Editing a minibinder against oxidized purine nucleoside triphosphate hydrolase

The target was oxidized purine nucleoside triphosphate hydrolase.

Target sequence: MGTSRLYTLVLVLQPQRVLLGMKKRGFGIGRWNGFGGKVLEGETIEDGAKRELWEESGLVVDTLHKVGRVMFEFQGEPELMDVHIFCTDKVQGTPVESDEMRPQWFPLDQIPFSDMWPDDCYWFPLLLQKKKFQGYFKFQGQHTILDYTLQEVDTV

Starting binder: QELLTEEEFREKAEKLARYAATLIAVYGEAAAESGGEEAEKIIARLFRRLGKIAPTLSKLRKRVKQ

Predicted starting complex, target first:
């Protein structure tokens, strides 16, 4: 397990819908995802998650809830992605397209898994059931999962 | 621990400034619609969040290539 880098991911999940963003450039372009990015030096992981939500969607959040943590390894890449996953049902503002993301609400029965990262279909059901989880996914390229673990946990 | 160009720093600093301005607007309106002790709590949360932005900006400045 060489080095890792902290990332955040925020799902705005309401009783009947979830907010996702179409990635407009860079890593993961063309896929729907939650909102997040790298944690900056000098901020907590949660503060970074709130800031990235604003940067990518224009939304302001007061409180985030920890729901998961997933390590990603990409074969051939030395740095692991240590992704901390948060959820909220309360935000201020209306989603606004940014240069990184085009936000869209999806009904919970119409989540576009085929146009998301392949790992999402493994843990999204846990998220929707209000369960907390911890996982690891090893990818070859951006499409193939070579190995994974995933388990429910009481504390993230 | 990435190093930044001056342009990259300016872009990140401008985003942080806009974020701070947005927080002030959102929390300020919430406080104005509240009263007394609740408004004071809202403003305290605002200042706590703003106070974390300054160290973040300072550390970004230290990452600028020279």

All structures and binding outcomes here were computed, and none were measured.

The first mutant changed Ala30 to Met in the binder's first helix and Lys52 to Arg in its second. Ala30 had no stable contact, while Lys52 formed a salt bridge with target Asp47. The pair was predicted to boost binding and became the parent sequence. Arg52 kept the bridge, Met30 grazed target Asp62, and binder Tyr19 gained a hydrogen bond as binder Thr22 lost one. Neither edit could be credited alone.

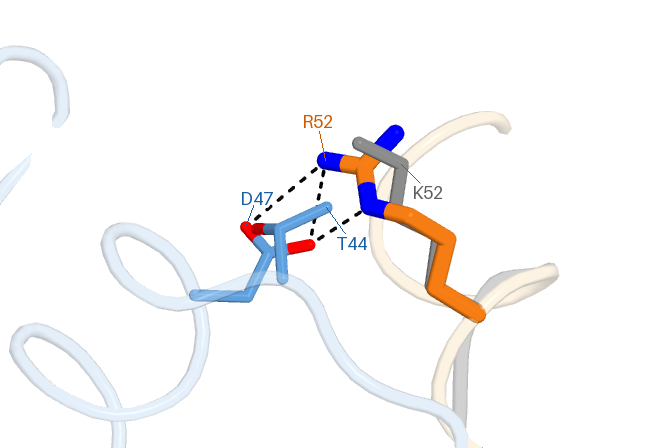
Lys52 to Arg near target Thr44 and Asp47, with the old side chain gray, the new one orange and target residues blue. In every panel, a dashed line is a polar contact in that particular model; the text follows the consensus of the predictions, so the two can differ.

Next came Val26 to Met, Arg52 to Glu and Lys59 to Leu. Val26 lay against target Val60 and Gln92, Arg52 paired with target Asp47, and Lys59 rested on target Glu41 and Gly42. The result was a predicted loss. Met26 reached further across the target, but Glu52 put a negative charge beside Asp47, and repulsion may have outweighed the added packing.

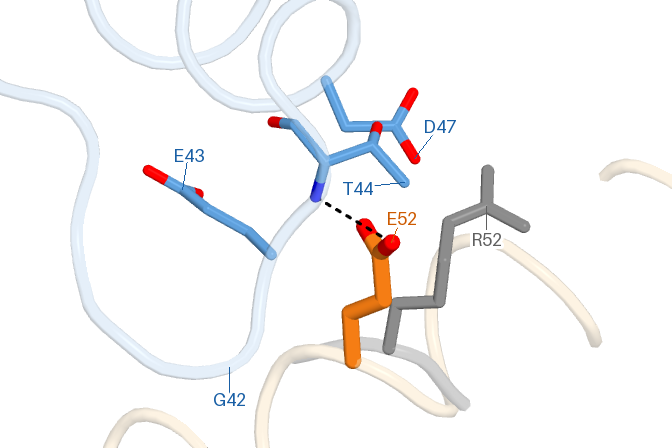
Arg52 to Glu near target Gly42, Glu43, Thr44 and Asp47.

Arg10 to Glu and Glu29 to Gln altered first-helix residues with no lasting target contact. They were predicted to be tolerated, probably because both positions stayed off the interface, and were not kept.

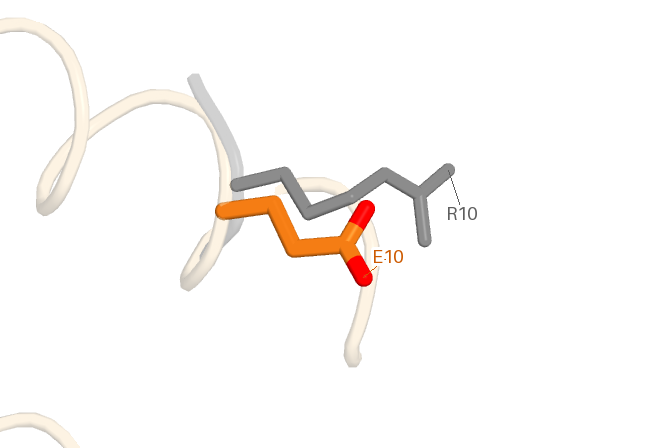
Arg10 to Glu, with no target residue close enough to draw.

Another mutant combined Arg18 to Lys, Lys59 to Ala and Arg61 to Lys. Arg18 leaned on target Trp54, Lys59 on target Glu41 and Gly42, and Arg61 had no regular partner. Predicted binding hardly moved, so the parent sequence stayed. Lys18 still met Trp54 and Ala59 still met Glu41, suggesting that neither original side chain was essential.

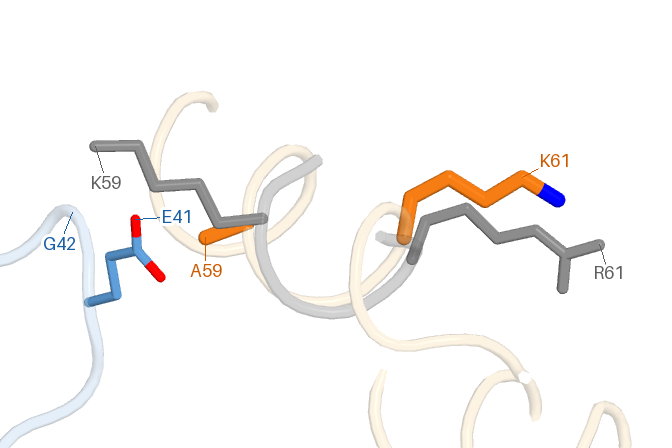
Lys59 to Ala and Arg61 to Lys, with target Glu41 and Gly42.

Leu23 to Ile and Arg52 to Lys changed a light contact with target Val60 and the bridge to target Asp47. Together they were predicted to diminish binding. Lys52 kept the bridge but lost the packing, while Ile23 lost touch with the target. With charge preserved, side-chain shape at either site was a plausible cause.

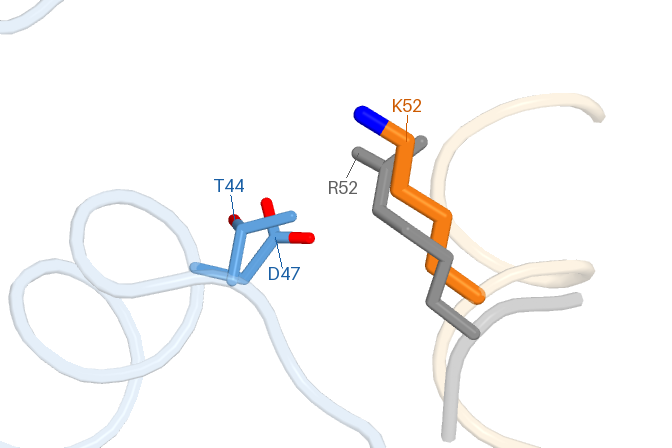
Arg52 to Lys near target Thr44 and Asp47.

Met30 to Arg, Arg49 to Gln and Lys59 to Ala followed. Met30 grazed target Asp62, and Lys59 lay on the target's Glu41 loop. Arg49, in the second helix, hydrogen-bonded to the backbone of target Val61 despite the nearby positive charge of target Lys50. This set was predicted to be damaging. Arg30 gained a salt bridge with Asp62, but Gln49 made only faint contacts, so the missing backbone bond may have mattered more.

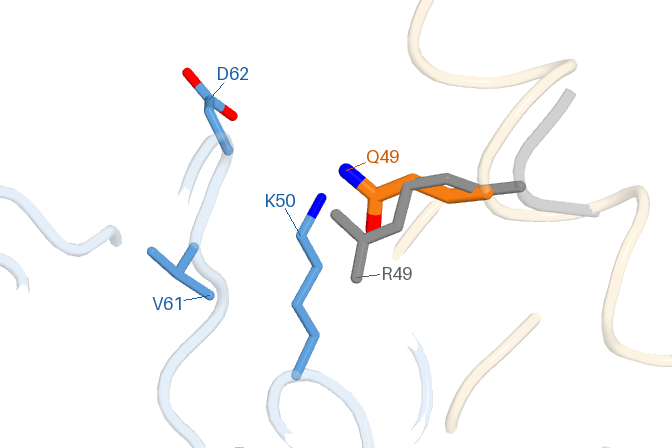
Arg49 to Gln near target Lys50, Val61 and Asp62.

The next edits were Tyr19 to Ala, Leu23 to Gly and Arg63 to Thr. Tyr19 packed against target Arg51 and Trp54 and bonded to the Arg51 backbone, Leu23 brushed target Val60, and Arg63 formed a salt bridge with target Glu41. The predicted loss was large, and the binder could not be placed reliably. Removing the aromatic ring probably cost packing, and glycine may have loosened the first helix.

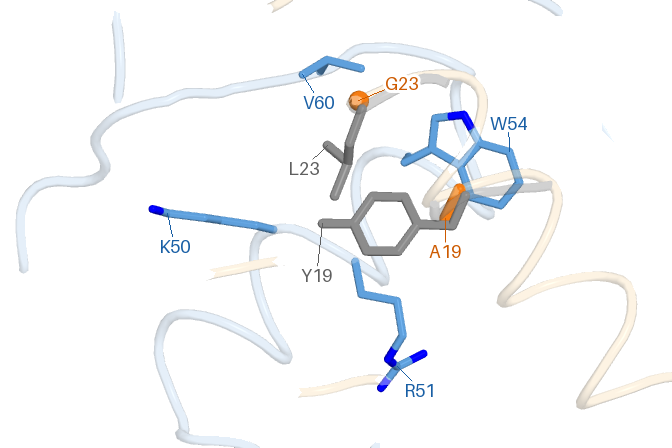
Tyr19 to Ala and Leu23 to Gly, overlaid on the earlier pose, with target Lys50, Arg51, Trp54 and Val60.

Glu2 to Asp changed a loop residue without a stable contact, and Arg49 to Lys changed the partner of target Val61. Binding was predicted to diminish. Asp2 gained salt bridges with target Arg5 and Lys38, but Lys49 lost the backbone bond while staying near target Lys50, and binder Tyr19 lost its hydrogen bond too. Positive charge alone apparently could not replace arginine's hydrogen-bonding reach.

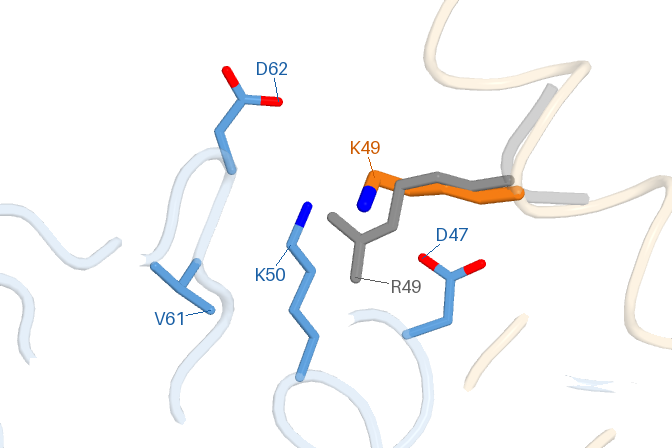
Arg49 to Lys near target Asp47, Lys50, Val61 and Asp62.

Arg18 to Tyr and Tyr19 to Phe altered neighbors that both rested on target Trp54. A predicted loss followed. Both new rings still met Trp54, but Phe19 made no bond to the backbone of target Arg51. The missing hydroxyl was a likely contributor, although Tyr18 could have shared the blame.

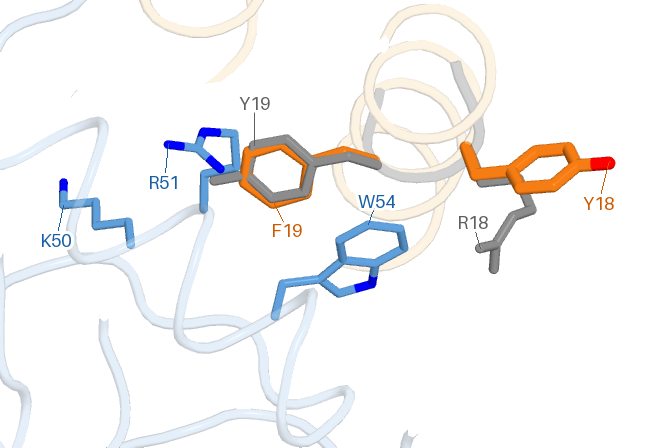
Tyr19 to Phe and Arg18 to Tyr near target Lys50, Arg51 and Trp54.

In the second helix, Arg49 to Gln, Thr56 to Asn and Lys59 to Phe replaced the partners of target Val61, Leu40 and the Glu41 loop, respectively. They were predicted to be severely damaging. Phe59 kept the loop contacts, Asn56 traded Leu40 for a hydrogen bond to target Glu43, and Gln49 lost the backbone bond. Giving up that bond and nonpolar packing together may explain the size of the drop.

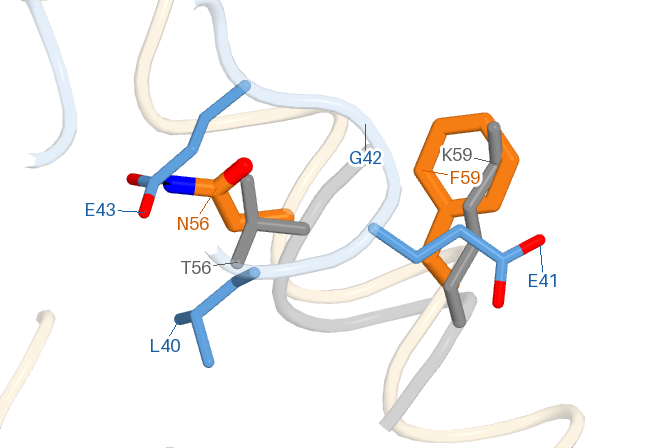
Thr56 to Asn and Lys59 to Phe near target Leu40, Glu41, Gly42 and Glu43.

Leu23 to Phe and Arg52 to Asn revisited the contacts with target Val60 and Asp47. The pair was predicted to diminish binding sharply. Asn52 offered a hydrogen bond in place of the salt bridge and packing, while Phe23 only skimmed Val60. The lost bridge and a poorly fitting ring may both have contributed.

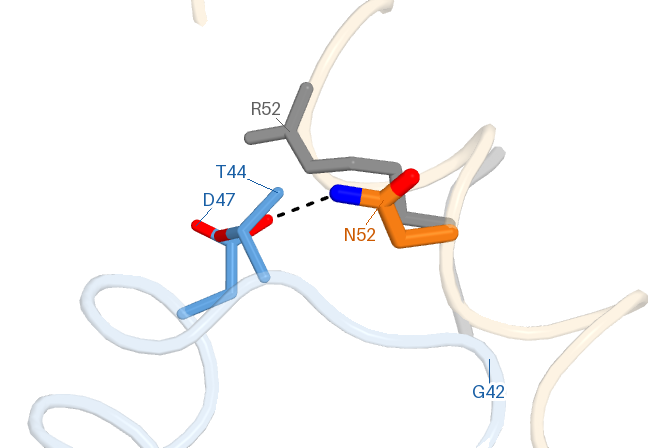
Arg52 to Asn near target Gly42, Thr44 and Asp47.

Then came Glu2 to Asp, Tyr27 to Val and Arg52 to Ser. Glu2 had no regular partner, Tyr27 hydrogen-bonded to target Asp62, and Arg52 bridged to target Asp47. The combination was predicted to be tolerated, though it was not kept. Both interactions disappeared, but Asp2 paired with target Arg5 and Lys38, and binder Met30 settled against target Asp62 and Gln92. These gains may have compensated, so the Asp47 bridge did not seem indispensable.

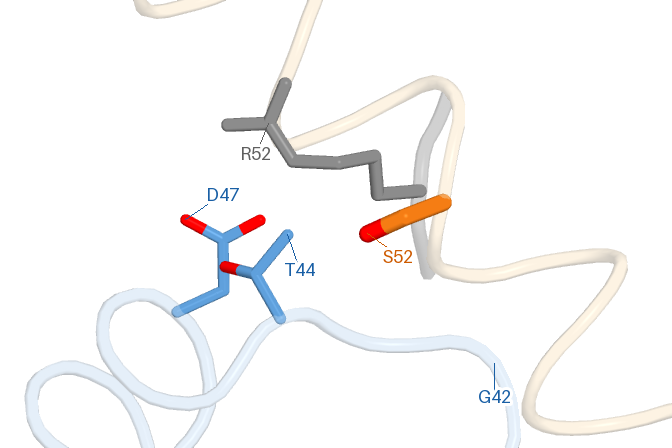
Arg52 to Ser near target Gly42, Thr44 and Asp47.

Gln1 to Ser, Pro55 to His and Arg63 to Leu were tried together. Gln1 had no lasting contact, Pro55 grazed target Gly42, and Arg63 bridged to target Glu41. This mutant was predicted to be advantageous and became the parent sequence. His55 packed against Gly42 and Leu63 against Glu41, while Ser1 stayed free. Closer packing or removing a proline from the second helix could have helped, but no edit was isolated.

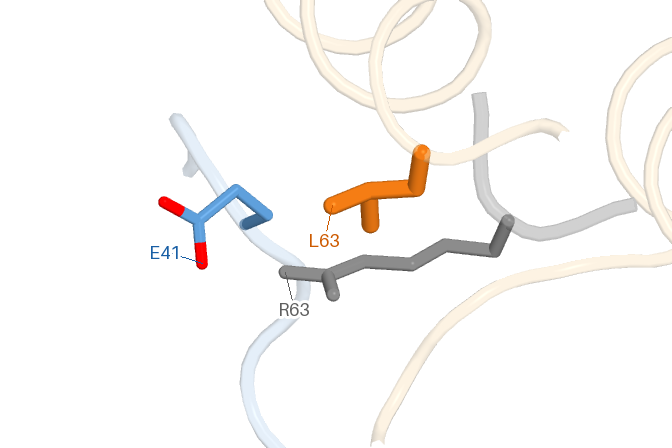
Arg63 to Leu near target Glu41.

The following mutant carried Glu2 to Arg, Tyr27 to Phe and Arg49 to Phe. Glu2 now formed a salt bridge with target Arg5, while Tyr27 and Arg49 hydrogen-bonded to target Asp62 and Val61. It gave a predicted loss. Both phenylalanines offered only packing, and Arg2 sat beside the like-charged Arg5, though it paired with target Glu79. The lost hydrogen bonds were a plausible cost.

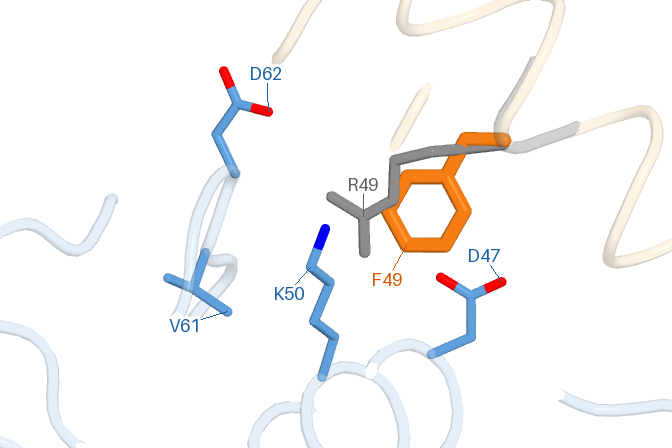
Arg49 to Phe near target Asp47, Lys50, Val61 and Asp62.

Leu16 to Asn and Lys59 to His changed a faint contact with target Arg51 and the packing on target Glu41 and Gly42. They were predicted to be damaging. Asn16 still brushed Arg51, but His59 lost Glu41 and binder His55 lost its packing on Gly42. A poorer fit to this loop, or asparagine's weak preference for helices, may have been responsible.

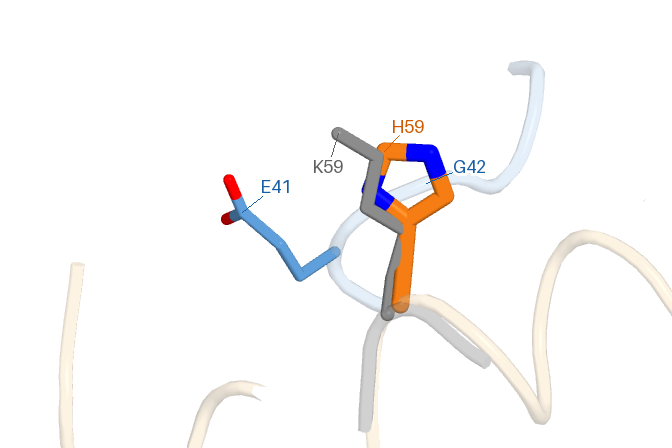
Lys59 to His near target Glu41 and Gly42.

Thr22 to Gln and Lys59 to Ala replaced residues lying on target Trp54 and the Glu41 loop. Predicted binding was about the same, and the edits were not kept. Gln22 retained Trp54, Ala59 retained Glu41, and binder Leu60 reached target Leu40, which probably preserved the fit.

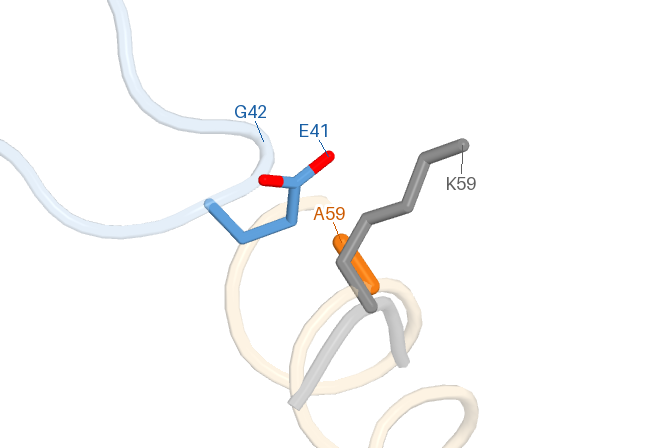
Lys59 to Ala near target Glu41 and Gly42.

The best design by predicted binding carried Gln1 to Ser, Ala30 to Met, Lys52 to Arg, Pro55 to His and Arg63 to Leu, and its interface was modelled with confidence.

Final binder: SELLTEEEFREKAEKLARYAATLIAVYGEMAAESGGEEAEKIIARLFRRLGRIAHTLSKLRKLVKQ

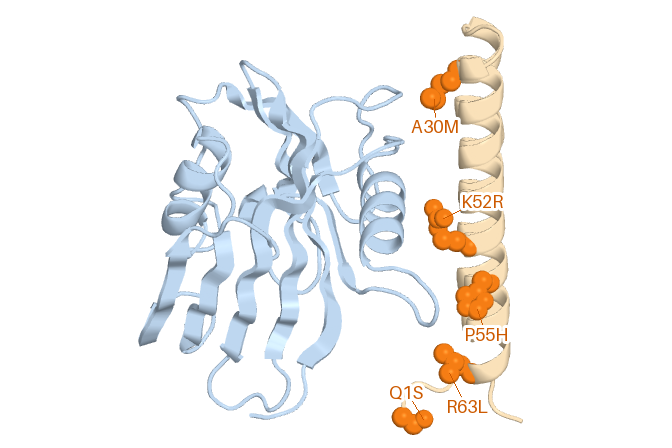
The final complex, with the target pale blue, the binder pale orange and side chains that differ from the start as orange spheres.

On the binder's first helix, the predictions favored tyrosine at 19 against target Arg51 and Trp54, with leucine at 23 and valine at 26 over target Val60. On the second, they favored arginine at 49 for the backbone of target Val61, arginine at 52 for target Asp47, and Thr56, His55 and Leu63 along the target loop from Leu40 to Gly42. Lysine at 18, glutamine at 22 and alanine at 59 were tolerated. Although edits always came in groups, the predictions argued against replacing Arg49, stripping the side chains at 19 and 23, or placing a negative charge opposite target Asp47.